# Redesigning a minibinder against an XRE-family transcriptional regulator

The chemical problem at this site is its mixture of charges. The target, a Hyphomicrobiales transcriptional regulator with an XRE-family helix-turn-helix domain, presents acids and arginines close together, beside a patch of valines and prolines. A binder has to accommodate all three at once. All structures and binding changes here come from computation, with nothing measured.

Target sequence: MAVALSPGLPIDGVACRGARAMLGVSQLALAEAADCGRNLLNDFENGVRVPRVGNAVRIREALEELGALFMECRGRVAVGVDPEVASKRTPRARALGGS

Starting binder: GLDPGDPDFDRKADALFDRLDDLLDPAAFGDAEARRRARERFARIGRKLEARAKSPKERRVLRRFRRRKRVMVRLFPVVDRDPHALEGAAARRR

Structure prediction before any mutation:
């Protein structure tokens, strides 16, 4: 059974890239929303480095504010998006640097 | 404090947040005393920023600060309850 990923826990770069792609948000826009460097975010998503846990949690929180949902099932992290939030966020996501 | 007229405002703000991010490193908050000191430092800095946040630049700094405080507020109780919480689910399978 899948449950919400505990608040305060980080996500990994794969979950980040997946959620960001589902939301249609650029790396630049997410980096600005999470207040981290764009290069750090790119390295995180590509598995080049693991940011400090505080950065990873802020990135998760920014994605959640944009409509991402993170759940845990059997040690795996699942990523979804709220279709209501995703369908409504396009004008706001463009302002944050969507394509 | 940070002065919105300072040409180095952005650099000084980034330096502040680098220091706060150091407090949110597991090596820095590994025991309860360290987490207590981090909470106190966040509270002190927060009071200064809240008292001075008037300009758009200062309000942006306050938003950046609140994001980090929120991380601390949510993460530290998880670590208080389970010091191994950040080792991942595989490390807990028994």

The 94-residue binder starts with acids in and just after helix 1 facing target Arg52 and Arg58. Arginines along helix 3 reach target Asp35, Glu61 and Glu65, while binder Pro26, Phe29, Val71 and Leu86 meet the nonpolar patch. Mutations always refer to the binder, and each mutant is built from and compared with the current lead, initially the starting design.

## p.Asp21Arg/p.Arg70His/p.Arg74His

All three original residues form salt bridges: Asp21 with target Arg58, Arg70 with target Glu65, and Arg74 with target Glu61. Predicted binding is far weaker, and the mutant cannot be placed reliably. An arginine facing target Arg58 probably brings repulsion, and the shorter, mostly neutral histidines are unlikely to compensate.

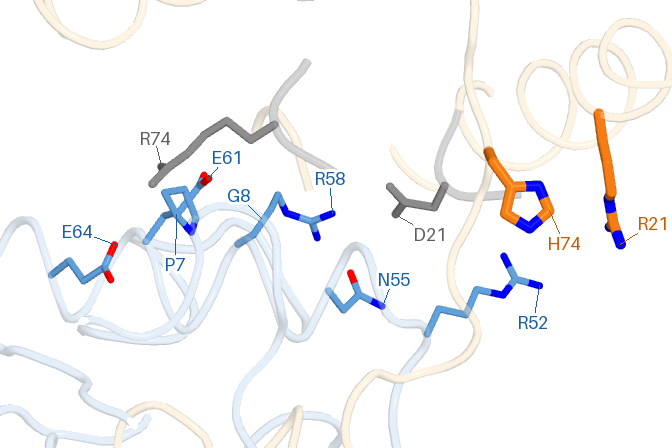
The p.Asp21Arg and p.Arg74His sites, overlaid on the earlier pose near target Arg58 and Glu61, with old side chains gray, new ones orange and target residues blue. Each close-up shows one of several predicted models, with close polar atoms joined by dashes; only those that persist from model to model count as bonds in the text.

## p.Glu40Arg/p.Arg92Asn

Neither Glu40 in helix 2 nor Arg92 in the tail makes a persistent target contact. The pair is predicted to be harmless but brings no gain, so the lead stands. Arg40 stays off the interface, and Asn92 only grazes target Asp12.

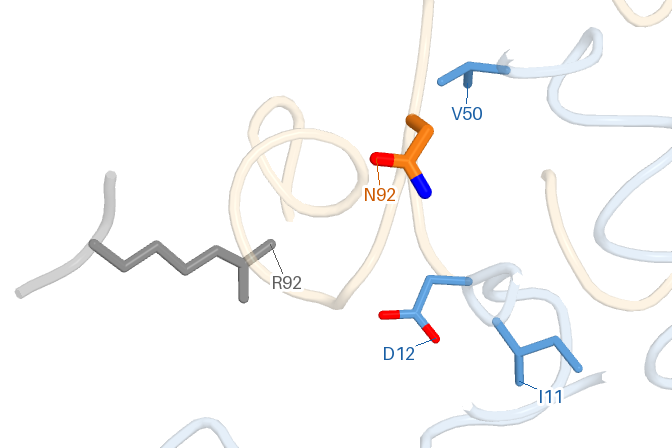
The p.Arg92Asn site near target Ile11, Asp12 and Val50, with the old binder overlaid on the new pose.

## p.Arg67Thr/p.Arg70Gln/p.Ala89Ile

Arg67 hydrogen-bonds to the backbone of target Ala33, Arg70 lies against target Glu61 while pairing with Glu65, and Ala89 has no regular partner. The mutant is about level by the score and is not kept. Thr67 makes only glancing contacts, but Gln70 still rests on target Glu61, Ile89 reaches target Pro10, and binder Arg74 gains a bridge to target Glu64. The gains may offset the losses.

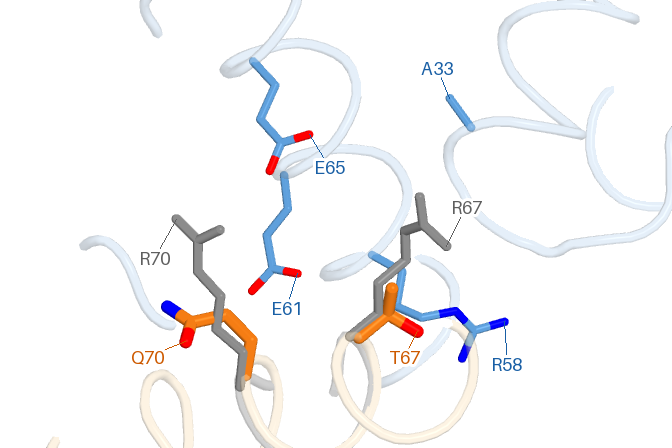
The p.Arg67Thr and p.Arg70Gln sites beside target Ala33, Arg58, Glu61 and Glu65.

## p.Arg64Tyr/p.Arg70Pro/p.Arg74Tyr

These helix 3 arginines pair with target Asp35, Glu65 and Glu61, respectively. Replacing them is expected to reduce affinity sharply, and no dependable complex emerges. Besides the loss of charge, a proline in mid-helix removes a backbone hydrogen bond and may distort the main binding element.

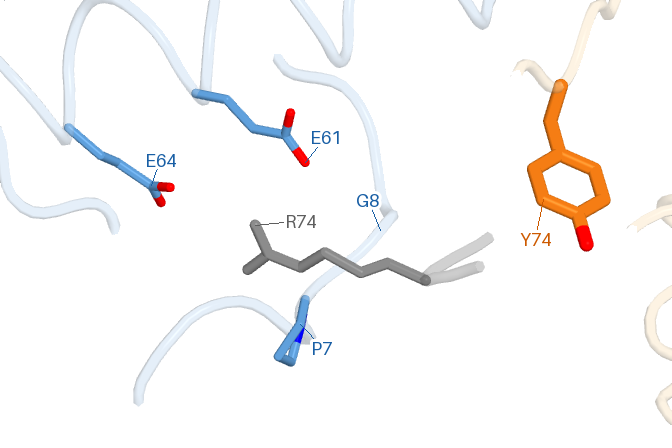
The p.Arg74Tyr site, overlaid on the earlier pose near target Pro7, Glu61 and Glu64.

## p.Pro26Tyr/p.Arg64Glu/p.Val71Tyr

Pro26 rests on target Val53, Arg64 pairs with target Asp35, and Val71 sits against target Val57 and Arg58. This combination is predicted to be very harmful, leaving the binding mode uncertain. Glu64 would set the binder's acid against target Asp35, and a tyrosine may be too large for the space that Val71 fills.

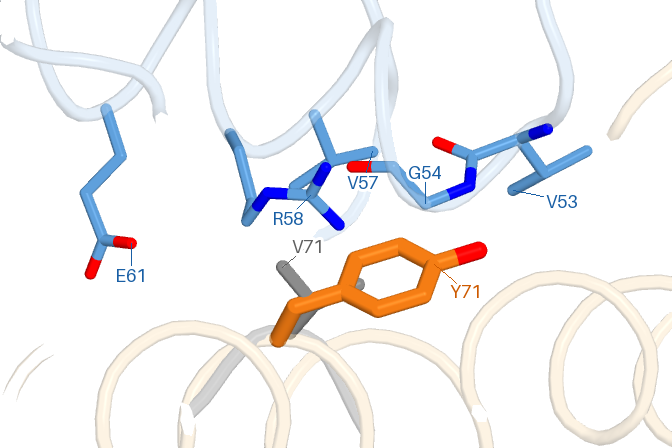
The p.Val71Tyr site among target Val53, Gly54, Val57, Arg58 and Glu61.

## p.Ala34Lys/p.Val79Leu/p.Arg92Asn

Binder Ala34, Val79 and Arg92 all lack stable contacts with the target. Predicted binding is stronger, and this mutant becomes the current lead. Asn92 now lies against target Gly75 and hydrogen-bonds to its backbone, while Lys34 and Leu79 remain off the interface. The same asparagine brought no gain alongside p.Glu40Arg, so the new bond is an uncertain explanation. Lysine and leucine might also steady their helices.

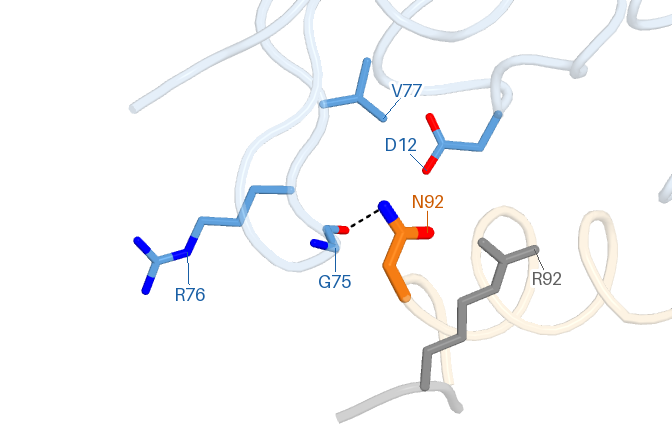
The p.Arg92Asn site near target Gly75, Arg76 and Val77, with the old binder overlaid on the new pose.

## p.Asp25Lys/p.Arg67Met/p.Val78Thr

In the current lead, Asp25 brushes target Arg52, Arg67 bonds to the target Ala33 backbone, and Val78 lightly contacts target Pro7 and Leu9. The mutant is far inferior by the score, with no trustworthy placement. Losing the Arg67 bond was tolerated with threonine, so suspicion also falls on a lysine near target Arg52 and a hydroxyl beside nonpolar residues.

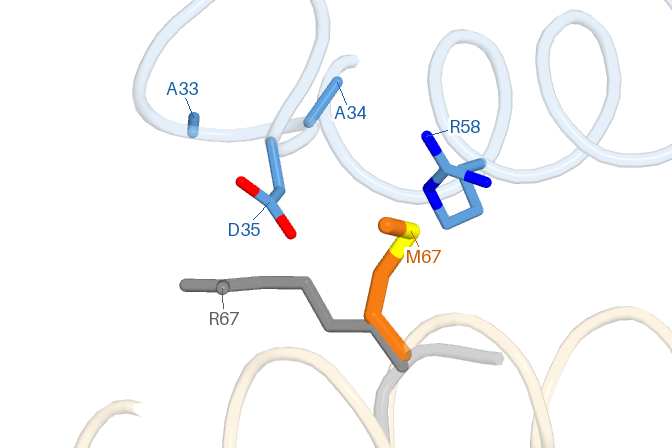
The p.Arg67Met site, overlaid on the earlier pose near target Ala33, Asp35 and Arg58.

## p.Arg64Lys/p.Arg74Glu

Arg64 bridges to target Asp35, and Arg74 bridges to target Glu61 while leaning on Pro7. The changes are expected to reduce affinity, and the lead is retained. Lys64 preserves its salt bridge, whereas Glu74 only skims target Pro7, Gly8 and Glu61. The contact loss points to position 74, although lysine may also be an imperfect substitute at 64.

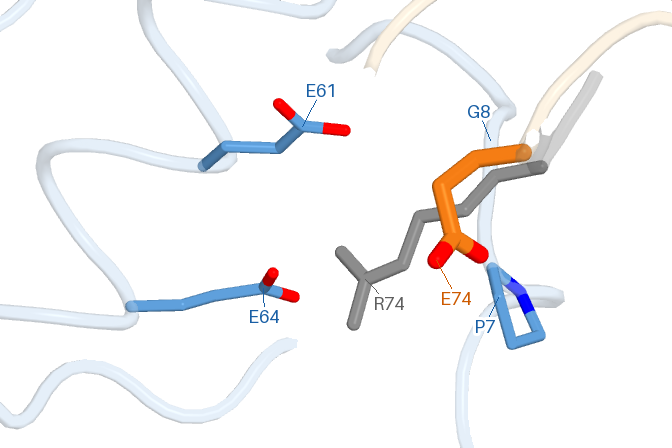
The p.Arg74Glu site beside target Pro7, Gly8, Glu61 and Glu64.

## p.Arg68Lys/p.Asn92Lys

Arg68 engages both the side chain and backbone of target Asp35 and lies along target Arg58, despite their shared charge. Asn92 bonds to target Gly75. Predicted binding is much weaker, without a credible docked arrangement. The starting design manages without Asn92, which makes position 68 the likelier cause: lysine keeps the charge but lacks the flat guanidinium group that can donate hydrogen bonds in several directions.

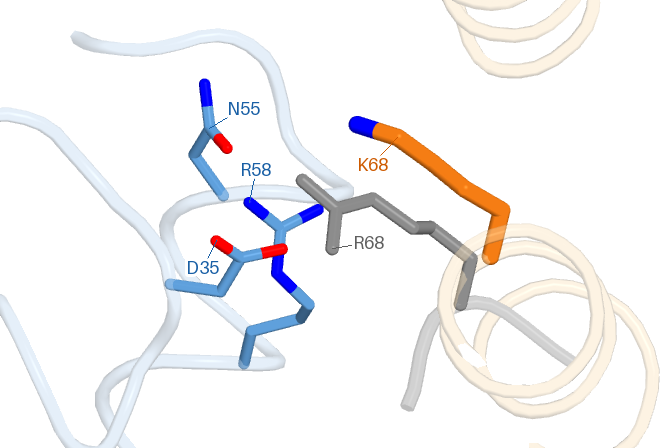
The p.Arg68Lys site near target Asp35, Asn55 and Arg58.

## p.Asp22Arg/p.Arg67Met/p.Arg68Gln

Asp22 pairs with target Arg52, while Arg67 and Arg68 hold the target backbone at Ala33 and Asp35. The mutations are predicted to be severely harmful, and the complex is no longer well defined. Reversing one charge and neutralizing two others probably undoes both polar attachments, though their shares cannot be separated.

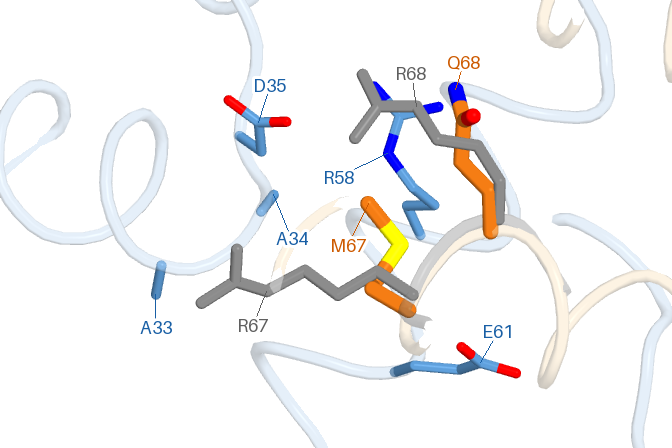
The p.Arg67Met and p.Arg68Gln sites, overlaid on the earlier pose near target Ala33, Asp35 and Arg58.

## p.Arg74Tyr/p.Val78Lys/p.Asn92Thr

Arg74 contacts target Pro7 and Glu61, Val78 grazes target Pro7 and Leu9, and Asn92 meets target Gly75. By the score this mutant is greatly inferior, and its position on the target is unresolved. An aromatic ring and a charged lysine on neighboring turns may fit poorly against the target's N-terminal loop.

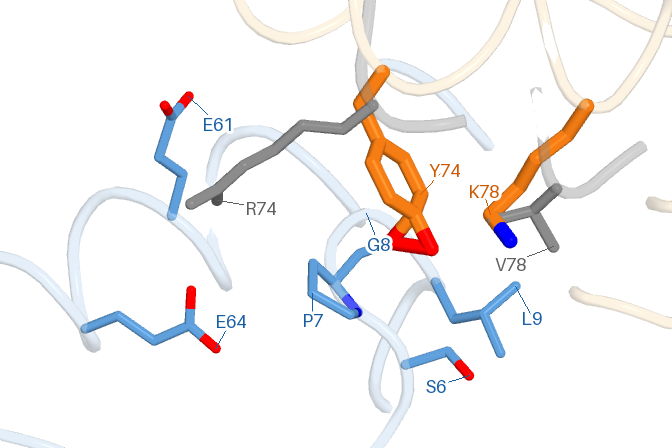
The p.Arg74Tyr and p.Val78Lys sites near target Pro7, Leu9 and Glu61.

## p.Ala38Leu/p.Pro77Ala/p.His84Gly

None of these binder residues touches the target consistently. The set is expected to enhance affinity and is carried forward into the current lead. The new side chains also stay off the interface, but binder Arg67 now settles against target Ala34 and Arg58, and Arg74 leaves target Pro7. Removing a proline from helix 3 may let it seat better, although no mutant tests that change alone.

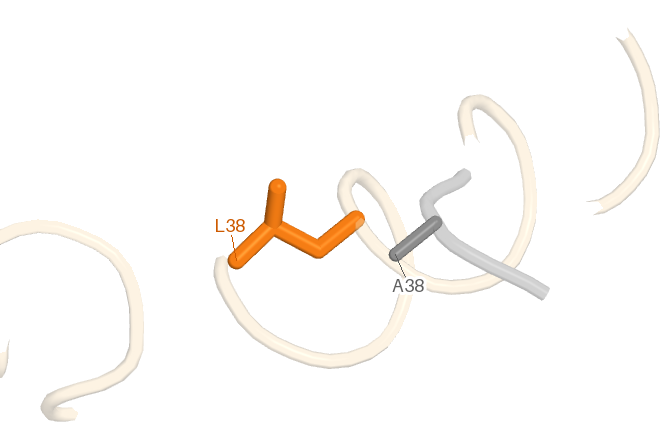
The p.Ala38Leu site, with no target residue near enough to be drawn.

## p.Ala85Lys/p.Asn92Tyr

Ala85 just reaches target Leu9, and Asn92 no longer has a steady partner in this lead. Predicted binding is essentially unchanged, so the mutant is set aside. Yet Lys85 lies on target Leu9 and bridges to Glu72, while Tyr92 covers target Pro10, Val50, Val53 and Ala56 and bonds to the Pro51 backbone. The cost of ordering a flexible tail may cancel the benefit.

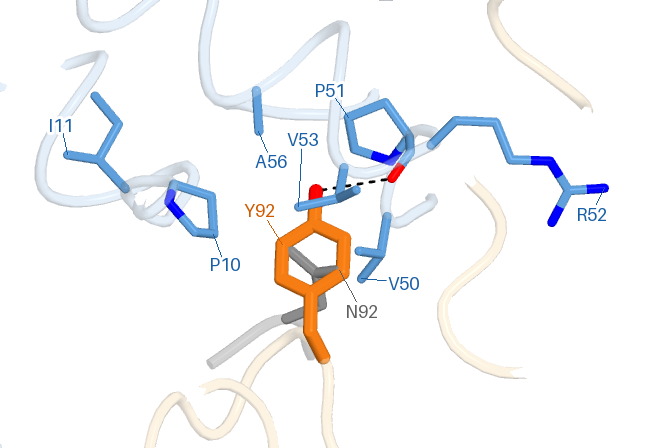
The p.Asn92Tyr site among target Pro10, Val50, Pro51, Val53 and Ala56.

## p.Phe76Ile/p.Val78Arg

Phe76 makes no regular target contact, while Val78 now sits against target Leu9. This pair is predicted to be strongly harmful. Ile76 stays off the interface, and Arg78 trades the Leu9 contact for a hydrogen bond to target Ser6. Binder Phe29 and Leu75 lose contacts with target Val53 and Gly8, respectively, although Pro26 regains Val53. A long, charged residue probably disrupts this nonpolar region, but losing Phe76 could also unsettle the binder's fold.

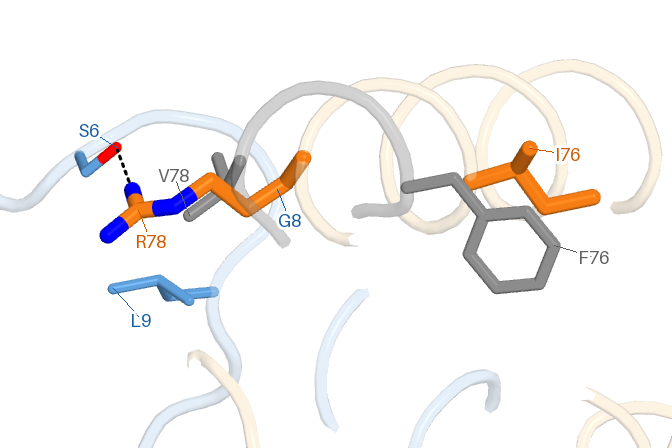
The p.Phe76Ile and p.Val78Arg sites, with target Ser6, Gly8 and Leu9.

## p.Arg74Asp/p.Asn92Asp/p.Arg93Tyr

Arg74 bridges to target Glu61, and the two tail residues have no fixed partners. The mutations are predicted to be harmless overall, and the lead stays. Asp74 sits near the like charge of target Glu61, and Asp92 skims target Val50. Tyr93 spreads over the target patch around Pro10 and Val53 and bonds to the Ile11 backbone, while binder Arg70 regains target Glu65. These additions may mask a penalty at 74.

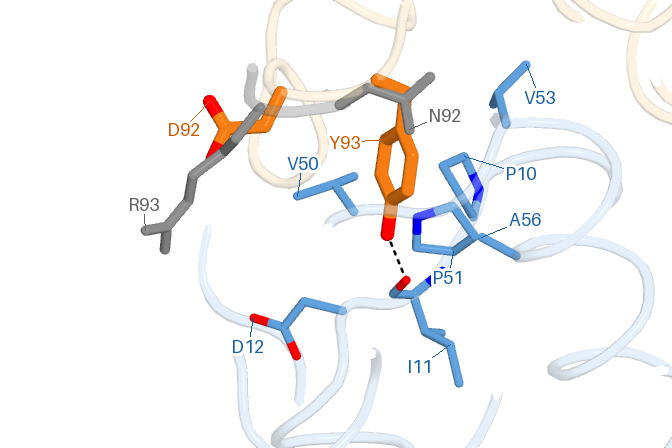
The p.Asn92Asp and p.Arg93Tyr sites near target Pro10, Ile11, Val50 and Val53, with the old binder overlaid on the new pose.

## p.Phe17Leu/p.Arg93His

Phe17 in helix 1 and Arg93 in the tail both lack lasting target contacts. The mutant is superior by the score and takes over as the current lead. Neither replacement gains a partner, so the contacts do not explain the improvement.

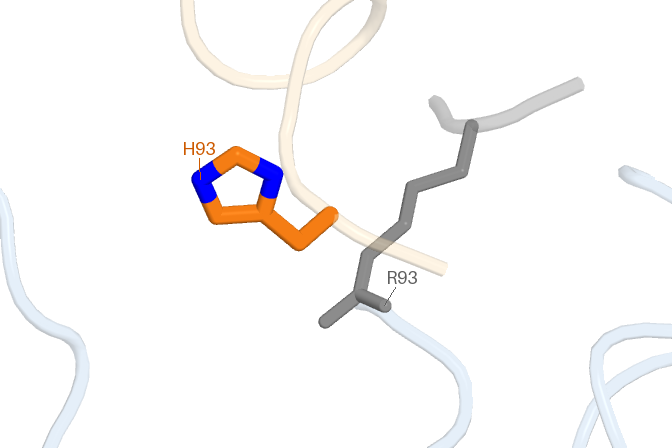
The p.Arg93His site, with the old binder overlaid on the new pose and no target residue close enough to show.

## p.Arg60Lys/p.Arg74Thr/p.His93Arg

Of these residues, only Arg74 has a steady partner, target Glu61. Predicted binding is about the same, and the changes are not adopted. Thr74 nestles against target Gly8, while Lys60 and Arg93 remain unengaged. The bridge at 74 therefore seems replaceable in this setting. Tolerance of the restored Arg93 also hints that p.Phe17Leu mattered more in the preceding gain.

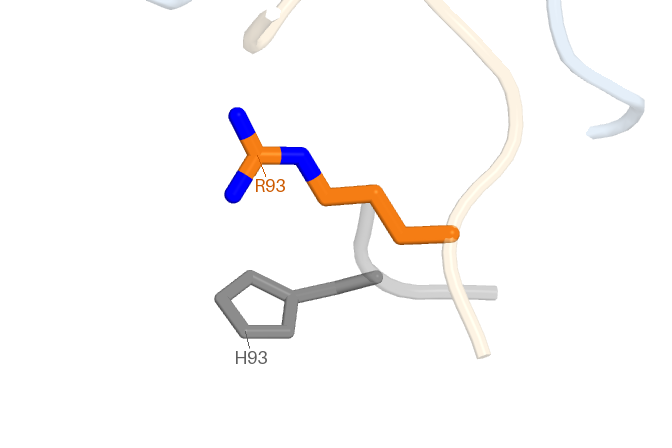
The p.His93Arg site, with the old binder overlaid on the new pose and no target residue within drawing range.

## p.Asp21Phe/p.Ala85Gln/p.Arg94Phe

Asp21 pairs with target Arg58, whereas Ala85 and Arg94 only brush target Leu9 and Val50, respectively. The combination is expected to reduce affinity greatly, and it yields no reliable binding geometry. Losing Asp21 is the most plausible cause, since its charge may help target Arg58 tolerate the nearby binder arginines.

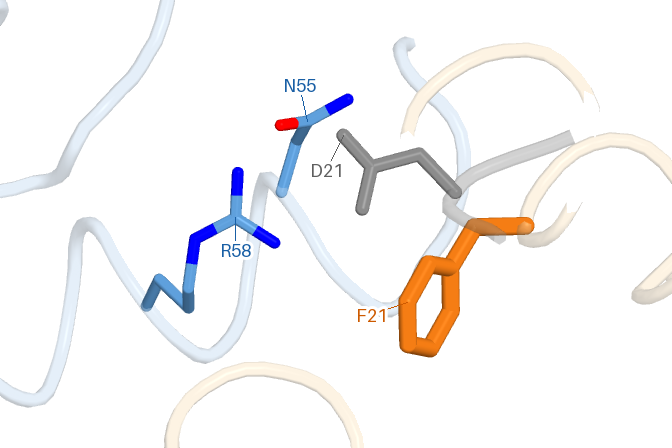
The p.Asp21Phe site, overlaid on the earlier pose near target Asn55 and Arg58.

## The resulting design and what the target wants

The best design carries p.Phe17Leu/p.Ala34Lys/p.Ala38Leu/p.Pro77Ala/p.Val79Leu/p.His84Gly/p.Arg92Asn/p.Arg93His. Its predicted binding is far stronger than at the start, and its interface is modelled with confidence, although none of the mutated residues makes a steady target contact.

Final binder: GLDPGDPDFDRKADALLDRLDDLLDPAAFGDAEKRRRLRERFARIGRKLEARAKSPKERRVLRRFRRRKRVMVRLFAVLDRDPGALEGAAANHR

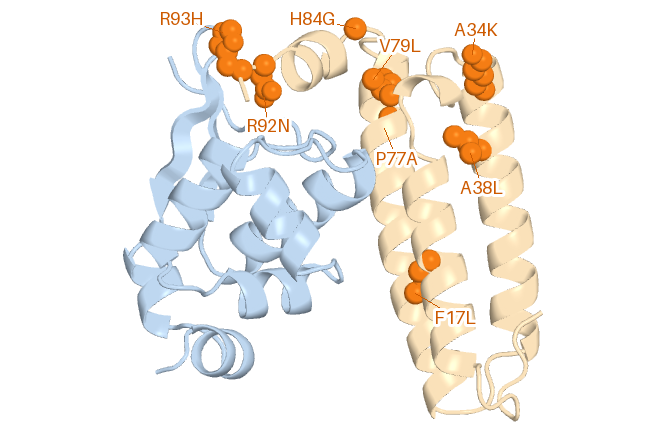
The whole final complex, with the target pale blue, the binder pale orange and side chains that differ from the start shown as orange spheres.

The predictions favor acids at binder positions 21 and 22, facing target Arg58 and Arg52, and arginines at 64 and especially 68, holding target Asp35. Between the charged contacts, they favor nonpolar side chains: Phe29 and Leu75 on target Val53, a compact Val71 on target Val57, Val78 on target Leu9, and Leu86 on target Pro10. Binder Arg67 holds the target Ala33 backbone, and Arg70 and Arg74 pair with target Glu61, but each can give way to a smaller polar residue in some combinations.

The changes to avoid, judging from mutants that each carry several, are charge reversals at the main salt bridges, proline within helix 3, rings at 71 or 74, methionine at 67, and polar or charged residues at 78. Extra tail contacts do not by themselves promise stronger predicted binding. The computed gains come from keeping the central contacts and changing residues around them, possibly by helping the binder hold its shape.